# Side-chain swaps in a nanobody against a DUF2164 protein

Target, a DUF2164 domain-containing protein from Bacillota: MKAIELGNELKQDAIGSIKRFFQQERDEELSDFQAATILEFILAELAPPIYNQALADAHTLMSKQIEELYGLQKYPRSSLERLKK

Starting binder, a nanobody (VHH) of 125 residues: QVQLVESGGGSVQAGGSLRLSCAASGSLLGLDIMGWFRQAPGKEREGVAALLLRSGVIYYADSVKGRFTVSLDNAKNTVYLQMNSLKPEDTALYYCAAMTLEALIKGGKGKGSYWGQGTQVTVSA

Co-folded model of the target and the binder:
């Protein structure tokens, strides 16, 4: 199974957010190793269902846009001749 | 519930290689990570690498990334740490450990953490 990967800048931002959360909520200062290990757990185990929901939402939106495309349909004379056959 | 025994430590010159072994007996059920930690004299113990037991994903500390590699031999129930391009700064007592994420957050202490006795690695200039 392919793991979800973050670019380096987003990864560092996520590590920072994890460290702030534990500092604020539990008055605990995590090392980079601890925070990064938690992030890898989140990416491997929690992120896939979130990612798949976002993909499903995008699919729904695109399907709606495709349906609306048919409202732009025109019927040129040559197309009407093909339907008659 | 799990017992861990390290081996493979020793002395090597800078630039050399060593392979540490951690033989596990008993059950890893309910644990989240298995990894390598090290402690140099007068310093706090630090994480080196963590293997996420359910996903197989491995995280490496920045100081060892690209030089150290973790691998697993399921048949022997043994985790390895291949250490290449060793530096004097890598000199430390190396521990194998297995634990829950909660234990990791608490610095590897308390229930849900299991530690080996450690194996010494010495890297001379």
């Amino acid at each position: 199974m392919k793991a979800i990967e973050l670019g380096n800048e987003l990864k560092q931002d996520a590590i920072g957010s994890i460290k702030r959360f534990f500092q604020q909520e539990r008055d605990e200062e995590l090392s980079d190793f601890q925070a990064a290990t938690i992030l890898e757990f989140i990416l491997a185990e929690l992120a896939p269902p979130i990612y798949n929901q976002a993909l499903a939402d995008a699919h729904t939106l695109m399907s709606k846009q495709i349906e609306e495309l048919y409202g732009l349909q025109k019927y040129p004379r040559s197309s009407l001749e093909r339907l008659k056959k | 519930q799990v017992q861990l025994v390290e081996s493979g430590g020793g002395s090597v010159q800078a630039g050399g290689s060593l392979r540490l072994s951690c033989a596990a007996s008993g059950s890893l059920l309910g644990l989240d990570i298995m990894g390598w930690f090290r402690q140099a004299p007068g310093k706090e113990r630090e994480g080196v690498a963590a293997l996420l037991l359910r996903s197989g994903v491995i995280y490496y500390a920045d100081s060892v990334k690209g030089r150290f590699t973790v691998s697993l031999d399921n048949a022997k129930n043994t985790v390895y740490l291949q250490m290449n391009s060793l530096k004097p700064e890598d000199t430390a007592l190396y521990y194998c450990a297995a634990m829950t994420l909660e234990a990791l957050i608490k610095g590897g202490k308390g229930k849900g953490s299991y530690w080996g006795q450690g194996t010494q690695v010495t890297v001379s200039a």

The site was mostly helical. It combined the target's hydrophobic F22, F33, I38 and F41 with polar Q34 and T37 and charged R26, E28, E40 and E45. The binder met it mainly through two loops, CDR2 and CDR3.

All structures and changes in binding described here came from a computational model, and none was observed in an experiment. Numbering runs sequentially along each chain and follows no antibody scheme. Each variant was built on, and compared with, the best design so far, called the reference.

## CDR2 and CDR3 along the helical surface

The swap A50->W replaced a small CDR2 residue that rested against target F33. The variant showed far poorer predicted binding, and the starting design remained the reference. The complex could not be modelled with confidence, so no new contacts could be read. One plausible reason is that a space suited to a methyl group had no room for an indole.

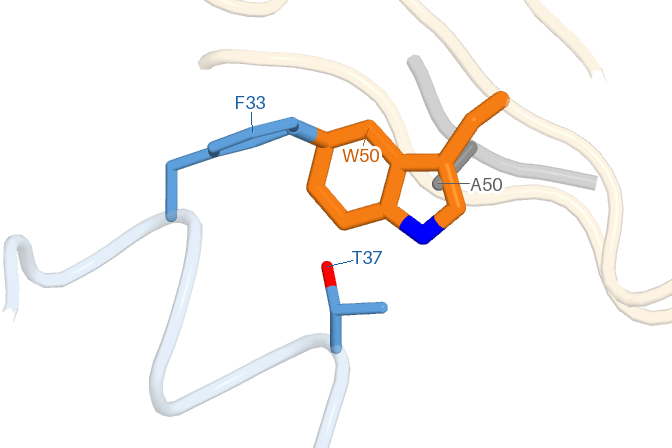
Binder swap A50->W, with the old side chain in gray, the new one in orange, and target F33 and T37 in blue. The close-ups each come from a single predicted structure, whose polar contacts are dashed; the description keeps to bonds found in a majority of the models.

One variant combined I33->T in CDR1 with L101->Y and G107->Y in CDR3. Binder L101 had lain against target F41, while I33 and G107 had only grazed target T37 and Q34, respectively. After these swaps, the binder was predicted to hold the target more loosely than the reference did. Binder T33 made no lasting contact, Y101 stayed on F41, and Y107 leaned on Q34 and hydrogen-bonded to the backbone of target E29. Binder K106 also came near target R26, a like charge. The loss could not be assigned to any one swap.

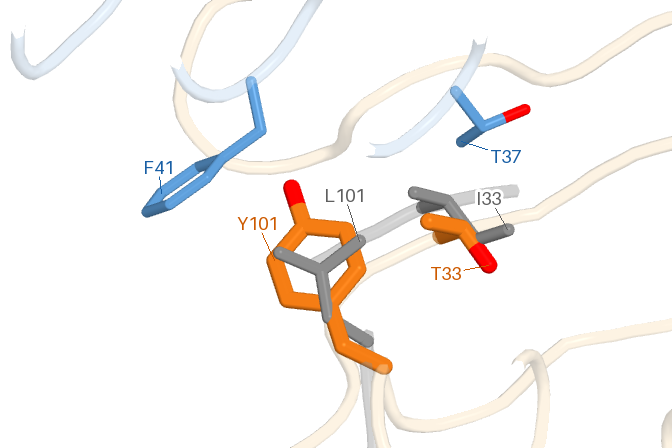
Binder swaps L101->Y and I33->T, with target T37 and F41.

The binder was changed by S55->D, at a CDR2 serine that brushed target A44 and E45. What followed for predicted binding was impairment. No reliable arrangement of the complex emerged. A carboxylate so near E45 might have been repelled, though there were no contacts to confirm this.

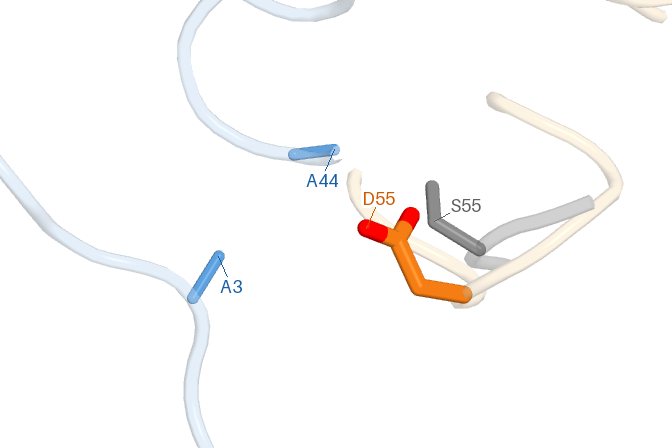
Binder swap S55->D, with target A3 and A44.

K106->E reversed the charge of a CDR3 residue in marginal contact with target R26. The computed verdict on binding was steady, and the lysine was kept. Binder E106 lay close to target E28. With both a basic and an acidic target residue nearby, the reversal may simply have exchanged one unfavorable neighbor for another.

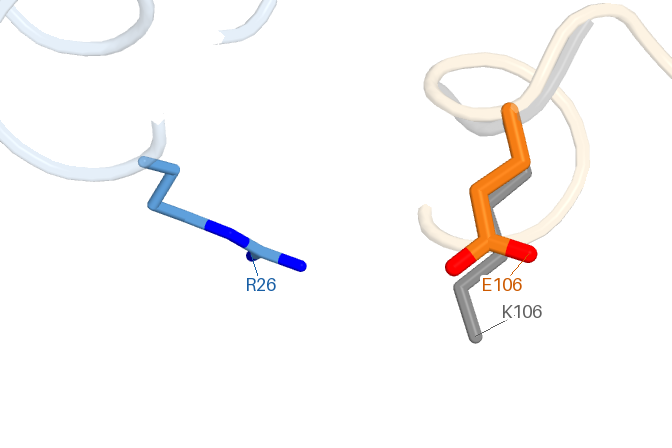
Binder swap K106->E, with target R26.

L52->W enlarged a CDR2 side chain that sat against target E40 and F41. Taken alone, this variant might well bind as tightly as the reference, according to the prediction. W52 kept F41, left E40, and met target T37, hydrogen-bonding to its backbone. Binder A50 and Y59 also gained T37, and V57 reached target A44. However, binder R54 lost its salt bridge to target E45, L101 left F41, and I105 left target I38. The gains and losses apparently cancelled, and the leucine stayed.

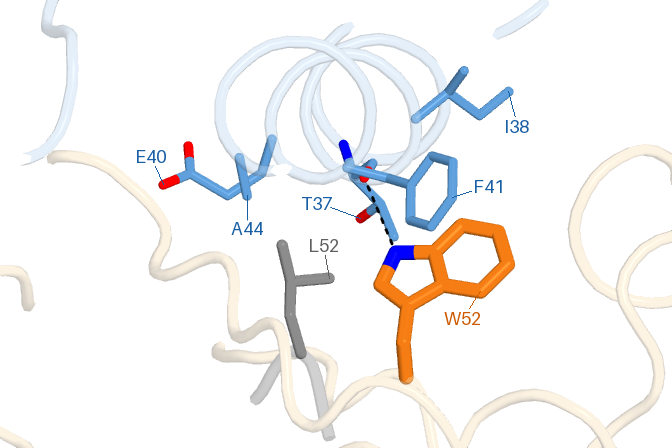
Binder swap L52->W, with target T37, I38, E40, F41 and A44.

## CDR3 around target Q34, I38 and F41

L101->H put an imidazole in place of the leucine that contacted target F41. For predicted binding, the swap was harmful. H101 still touched F41, and binder I105 added a contact with target L30, so the contacts alone did not explain the loss. Histidine is more polar than leucine and may have been costlier to bury beside a phenyl ring.

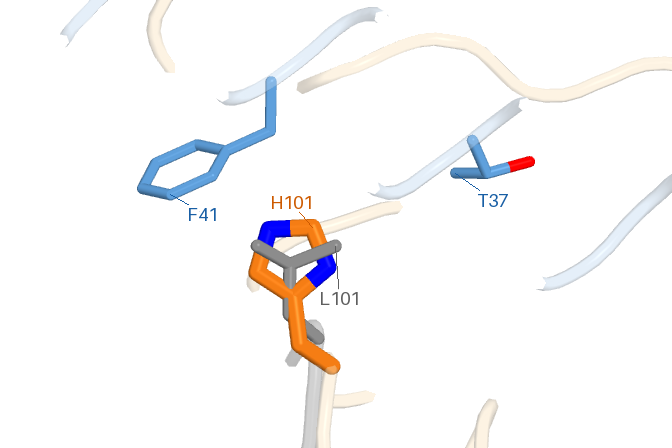
Binder swap L101->H, with target T37 and F41.

G107->N added a side chain where the binder only skimmed target Q34. The variant showed essentially unchanged binding in the model and was not carried forward. N107 touched Q34 just as lightly, which suggested that its amide had found no useful partner.

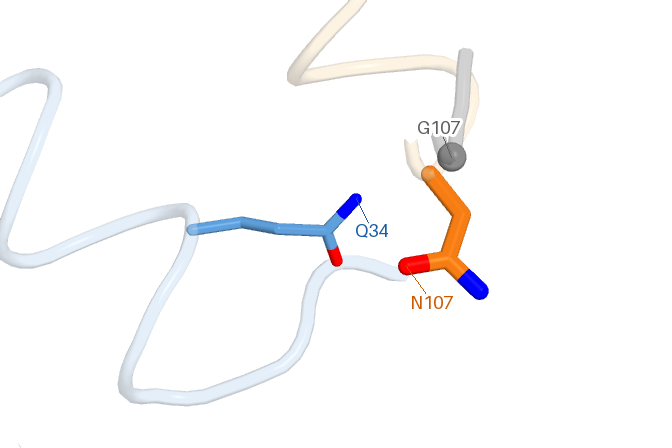
Binder swap G107->N, with target Q34.

I105->Y replaced a residue that nestled against target F22 and I38 and made a backbone hydrogen bond to target Q34. After the swap, the binder was expected to hold on about as tightly as the reference did. Y105 kept F22 and reached target R26, but gave up I38 and the hydrogen bond, while binder K106 drew near the like charge of R26. The ring's new contact probably just offset these costs. Isoleucine was retained.

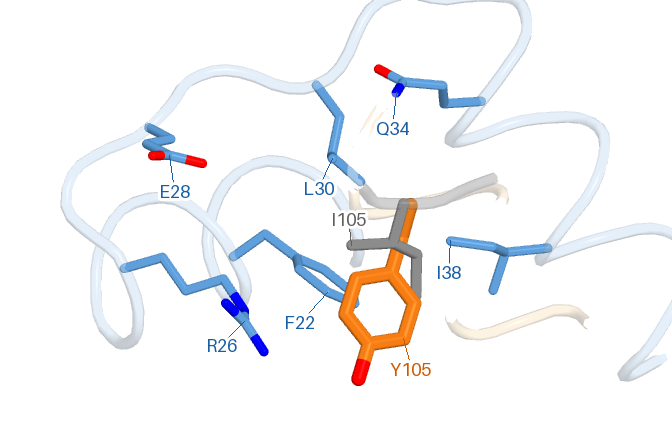
Binder swap I105->Y, with target F22, R26, E28, L30, Q34 and I38.

The binder was changed by L101->W, at the leucine whose only partner was target F41. The predicted result was enhanced binding, and this variant became the reference. W101 spanned target T37, I38 and F41. Binder E102 formed a salt bridge with target R26, I105 shifted from I38 to target E28, and framework K65 came near the like charge of target K11. The broad, largely nonpolar indole likely covered more of this helical face than leucine or histidine could. A ring alone seemed insufficient, since histidine and tyrosine had each engaged only F41.

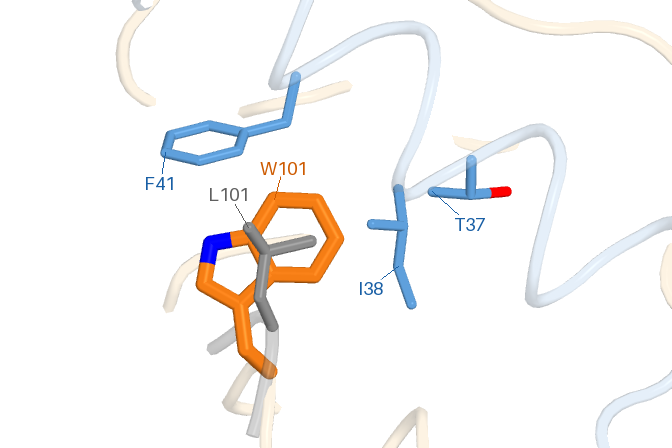
Binder swap L101->W, with target T37, I38 and F41.

L104->W altered a residue that lay against target Q34 and T37, with its backbone hydrogen-bonded to Q34. By the computed verdict, binding improved, and the variant carrying both W101 and W104 became the reference. W104 kept the leucine's contacts, extended to target F33 and I38, and added a hydrogen bond to the backbone of Q34. In the binder's framework, A61 replaced F37 against target F33, and K65 moved away from target K11. Tryptophan probably suited the spot because it offers both a wide nonpolar surface and an NH donor.

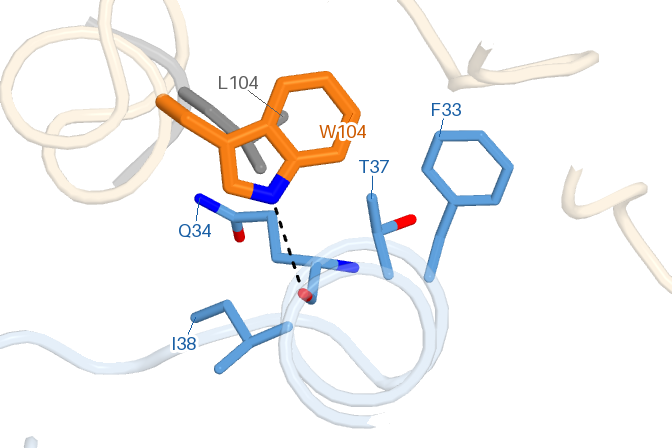
Binder swap L104->W, with target F33, Q34, T37 and I38.

## Along the CDR3 loop

K106->Y removed a lysine that, in this reference, formed a salt bridge with target E28 while lying near target R26. Taken alone, the variant might well bind less tightly than the reference, the model indicated. Y106 hydrogen-bonded to R26 and rested against E28, but these contacts apparently did not make up for the ion pair. The earlier tolerance of glutamate was consistent with this reading, because the lysine had no salt bridge to lose in the starting design.

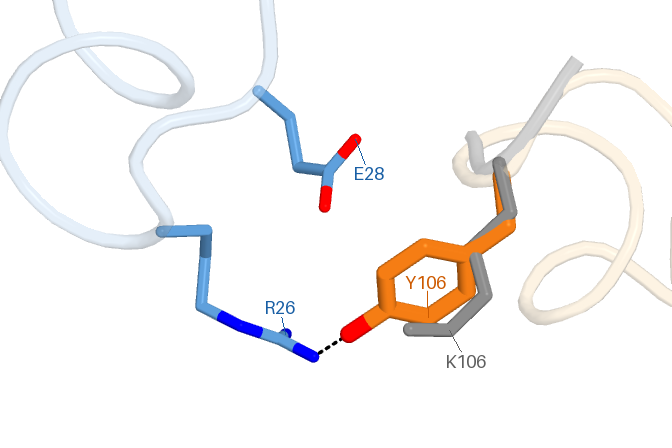
Binder swap K106->Y, with target R26 and E28.

S113->A removed a hydroxyl from a CDR3 residue with no persistent target contact. For modelled binding, the swap was inconsequential, and the reference stood. A113 likewise stayed clear of the target, the likely reason it mattered so little.

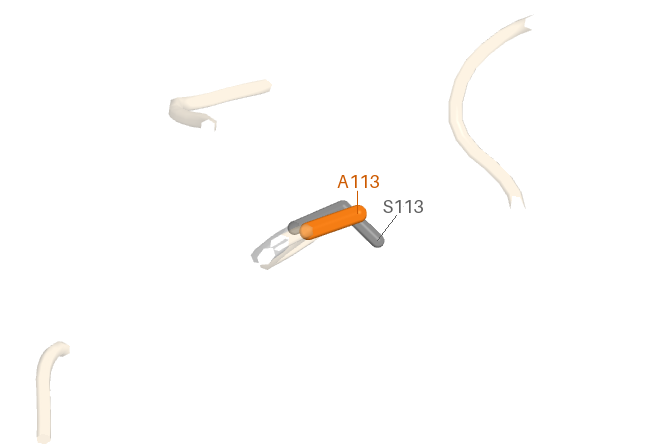
Binder swap S113->A, with no target residue near enough to be drawn.

W101->L restored the original leucine where the indole had covered target T37, I38 and F41. The variant showed poorer predicted binding, so W101 stayed. L101 reached only F41, as it had at the start. The reversal supported the idea that wider coverage mattered here, even with W104 also touching T37 and I38.

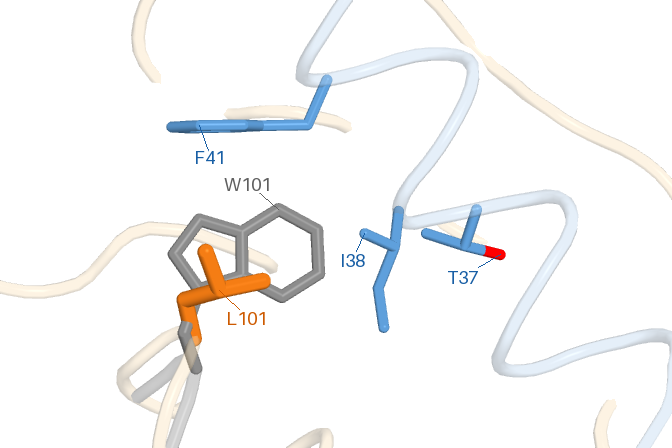
Binder swap W101->L, with target T37, I38 and F41.

I105->V shortened a residue that now contacted target F22 and E28 and still made its backbone hydrogen bond to target Q34. Afterward, the binder was predicted to grip the target about as tightly as the reference did. V105 kept F22 and E28, added target L30 and lost the hydrogen bond. As with tyrosine, preserving contact with F22 may have been enough. The reference kept I105.

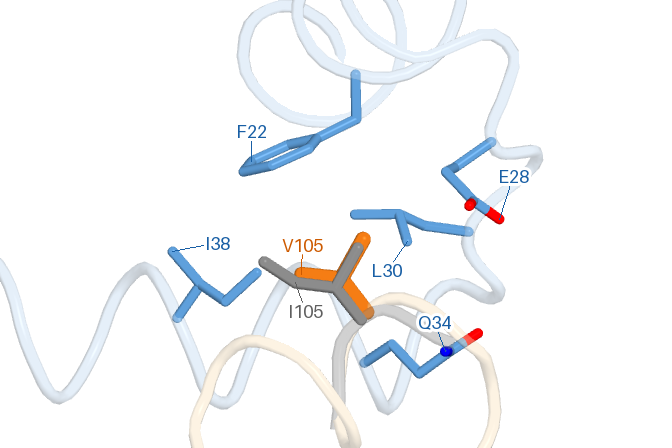
Binder swap I105->V, with target F22, E28, L30, Q34 and I38.

## CDR2 near target E45, together with CDR3

R54->K exchanged the CDR2 arginine that lay against target E45 and formed a salt bridge with it. The verdict from the model was steady binding, and the swap was not adopted. K54 still touched E45 but made no salt bridge. That ion pair therefore seemed to contribute little, as often happens when water competes for the charges.

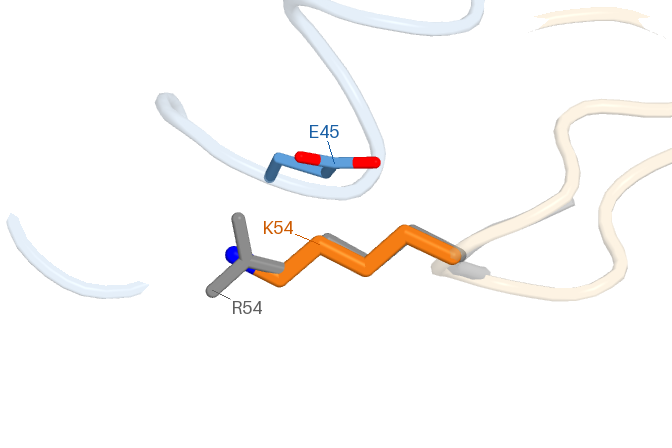
Binder swap R54->K, with target E45.

R54->G, S55->E and W104->F were made together. Binder R54 had paired with target E45, S55 had brushed target A44 and E45, and W104 had covered target F33, Q34, T37 and I38. The prediction was that this variant might well bind as tightly as the reference, which was left in place. G54 had no stable contact, while E55 lay against target F41, A44 and E45 despite sharing the charge of E45. F104 lost I38 and the hydrogen bond to the Q34 backbone but kept the rest.

Elsewhere, binder V57 reached A44, K65 approached target K11, and K106 moved away from target R26. New CDR2 contacts may have offset the smaller ring, though the effects could not be separated. The result also cautioned against blaming charge alone for the S55->D outcome.

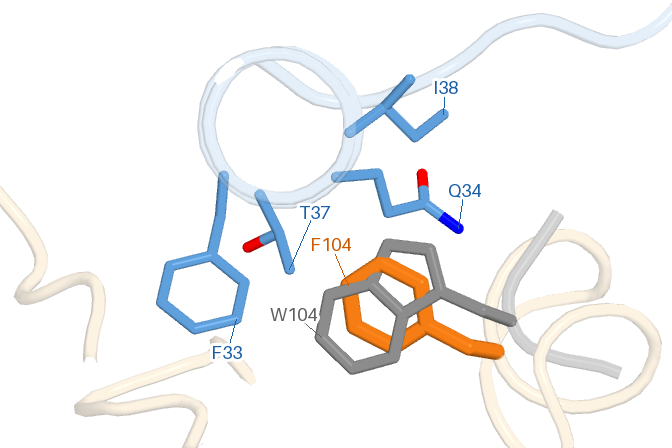
Binder swap W104->F, with target F33, Q34, T37 and I38.

Another variant joined R54->I, W101->I and G107->T. Binder R54 had been bridged to target E45, W101 had spanned target T37, I38 and F41, and G107 had grazed target Q34. For predicted binding, the combination was very harmful. The binder could not be placed reliably, leaving no contacts to interpret. Losing W101 plausibly contributed, given the leucine reversal, but the three β-branched residues might also have strained the loops.

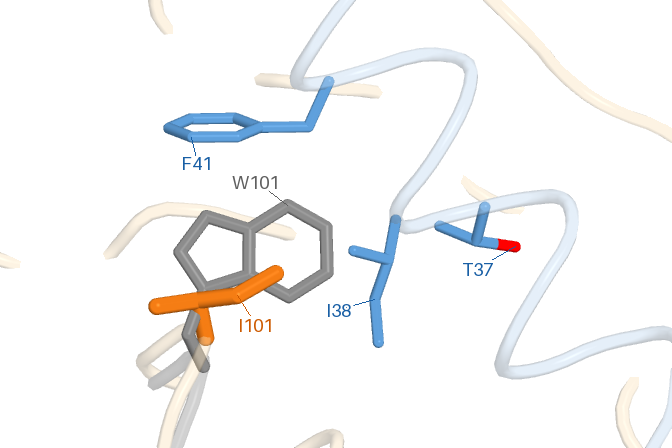
Binder swap W101->I, with target T37, I38 and F41.

R54->N, Y59->S and S113->A were also combined. Binder R54 had paired with target E45, Y59 in CDR2 had lain across target F33, A36 and E40, and S113 had no regular partner. The variant showed better predicted binding and became the reference. N54 only grazed E45, and A113 stayed out of contact. S59 gave up the tyrosine's partners to touch target T37 and hydrogen-bond with it. Binder A50 left target F33, and K65 came near target K11.

A small hydroxyl side chain may have fitted well against T37, but no variant isolated that swap. S113->A had been neutral alone, which pointed toward one or both CDR2 changes.

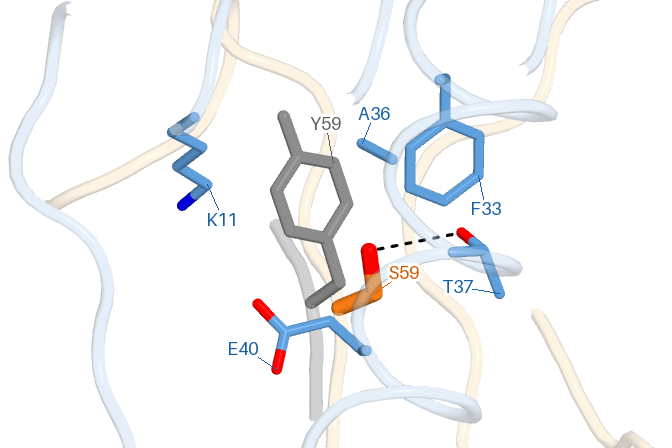
Binder swap Y59->S, with target K11, F33, A36, T37 and E40.

## The whole interface

The best design overall carried R54->N, Y59->S, L101->W, L104->W and S113->A. Its predicted binding was far better than that of the starting design, and its interface was modelled with moderate confidence.

Final binder: QVQLVESGGGSVQAGGSLRLSCAASGSLLGLDIMGWFRQAPGKEREGVAALLLNSGVISYADSVKGRFTVSLDNAKNTVYLQMNSLKPEDTALYYCAAMTWEAWIKGGKGKGAYWGQGTQVTVSA

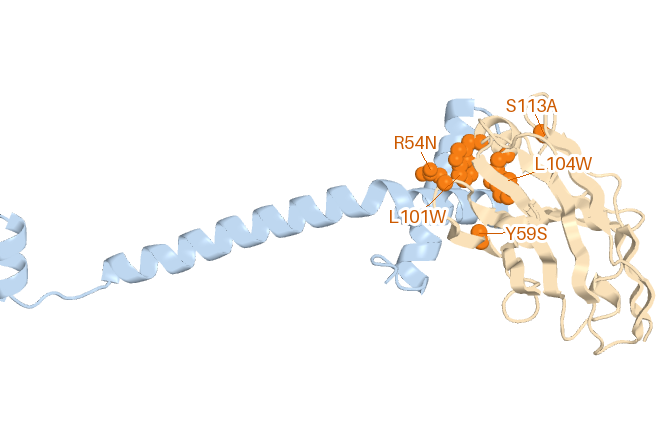
The final complex, with the target in pale blue, the binder in pale orange, and side chains that differ from the start as orange spheres.

The predictions favored broad aromatic side chains in CDR3 over the target's helical face. Binder W101 covered target T37, I38 and F41, while W104 covered target F33, Q34, T37 and I38 and hydrogen-bonded to Q34. Each was supported by a single swap, although phenylalanine at 104 was tolerated in one combination. Beside them, binder E102 paired with target R26, and position 105 accepted isoleucine, valine or tyrosine against target F22.

In CDR2, the favored design kept hydrophobic L52 against target E40 and F41, and V57 against E40. It had smaller polar residues at 54 and 59, supported only as part of a combination, with S59 bonded to target T37. A salt bridge to target E45 appeared dispensable.

The predictions argued against tryptophan at binder position 50, aspartate at 55, tyrosine in place of K106, and smaller side chains such as leucine or histidine at 101. Bulk was not favored everywhere: tryptophan brought no gain at 52, and improved predicted binding only at 101 and 104, where it widened the contact while keeping the old residue's partners.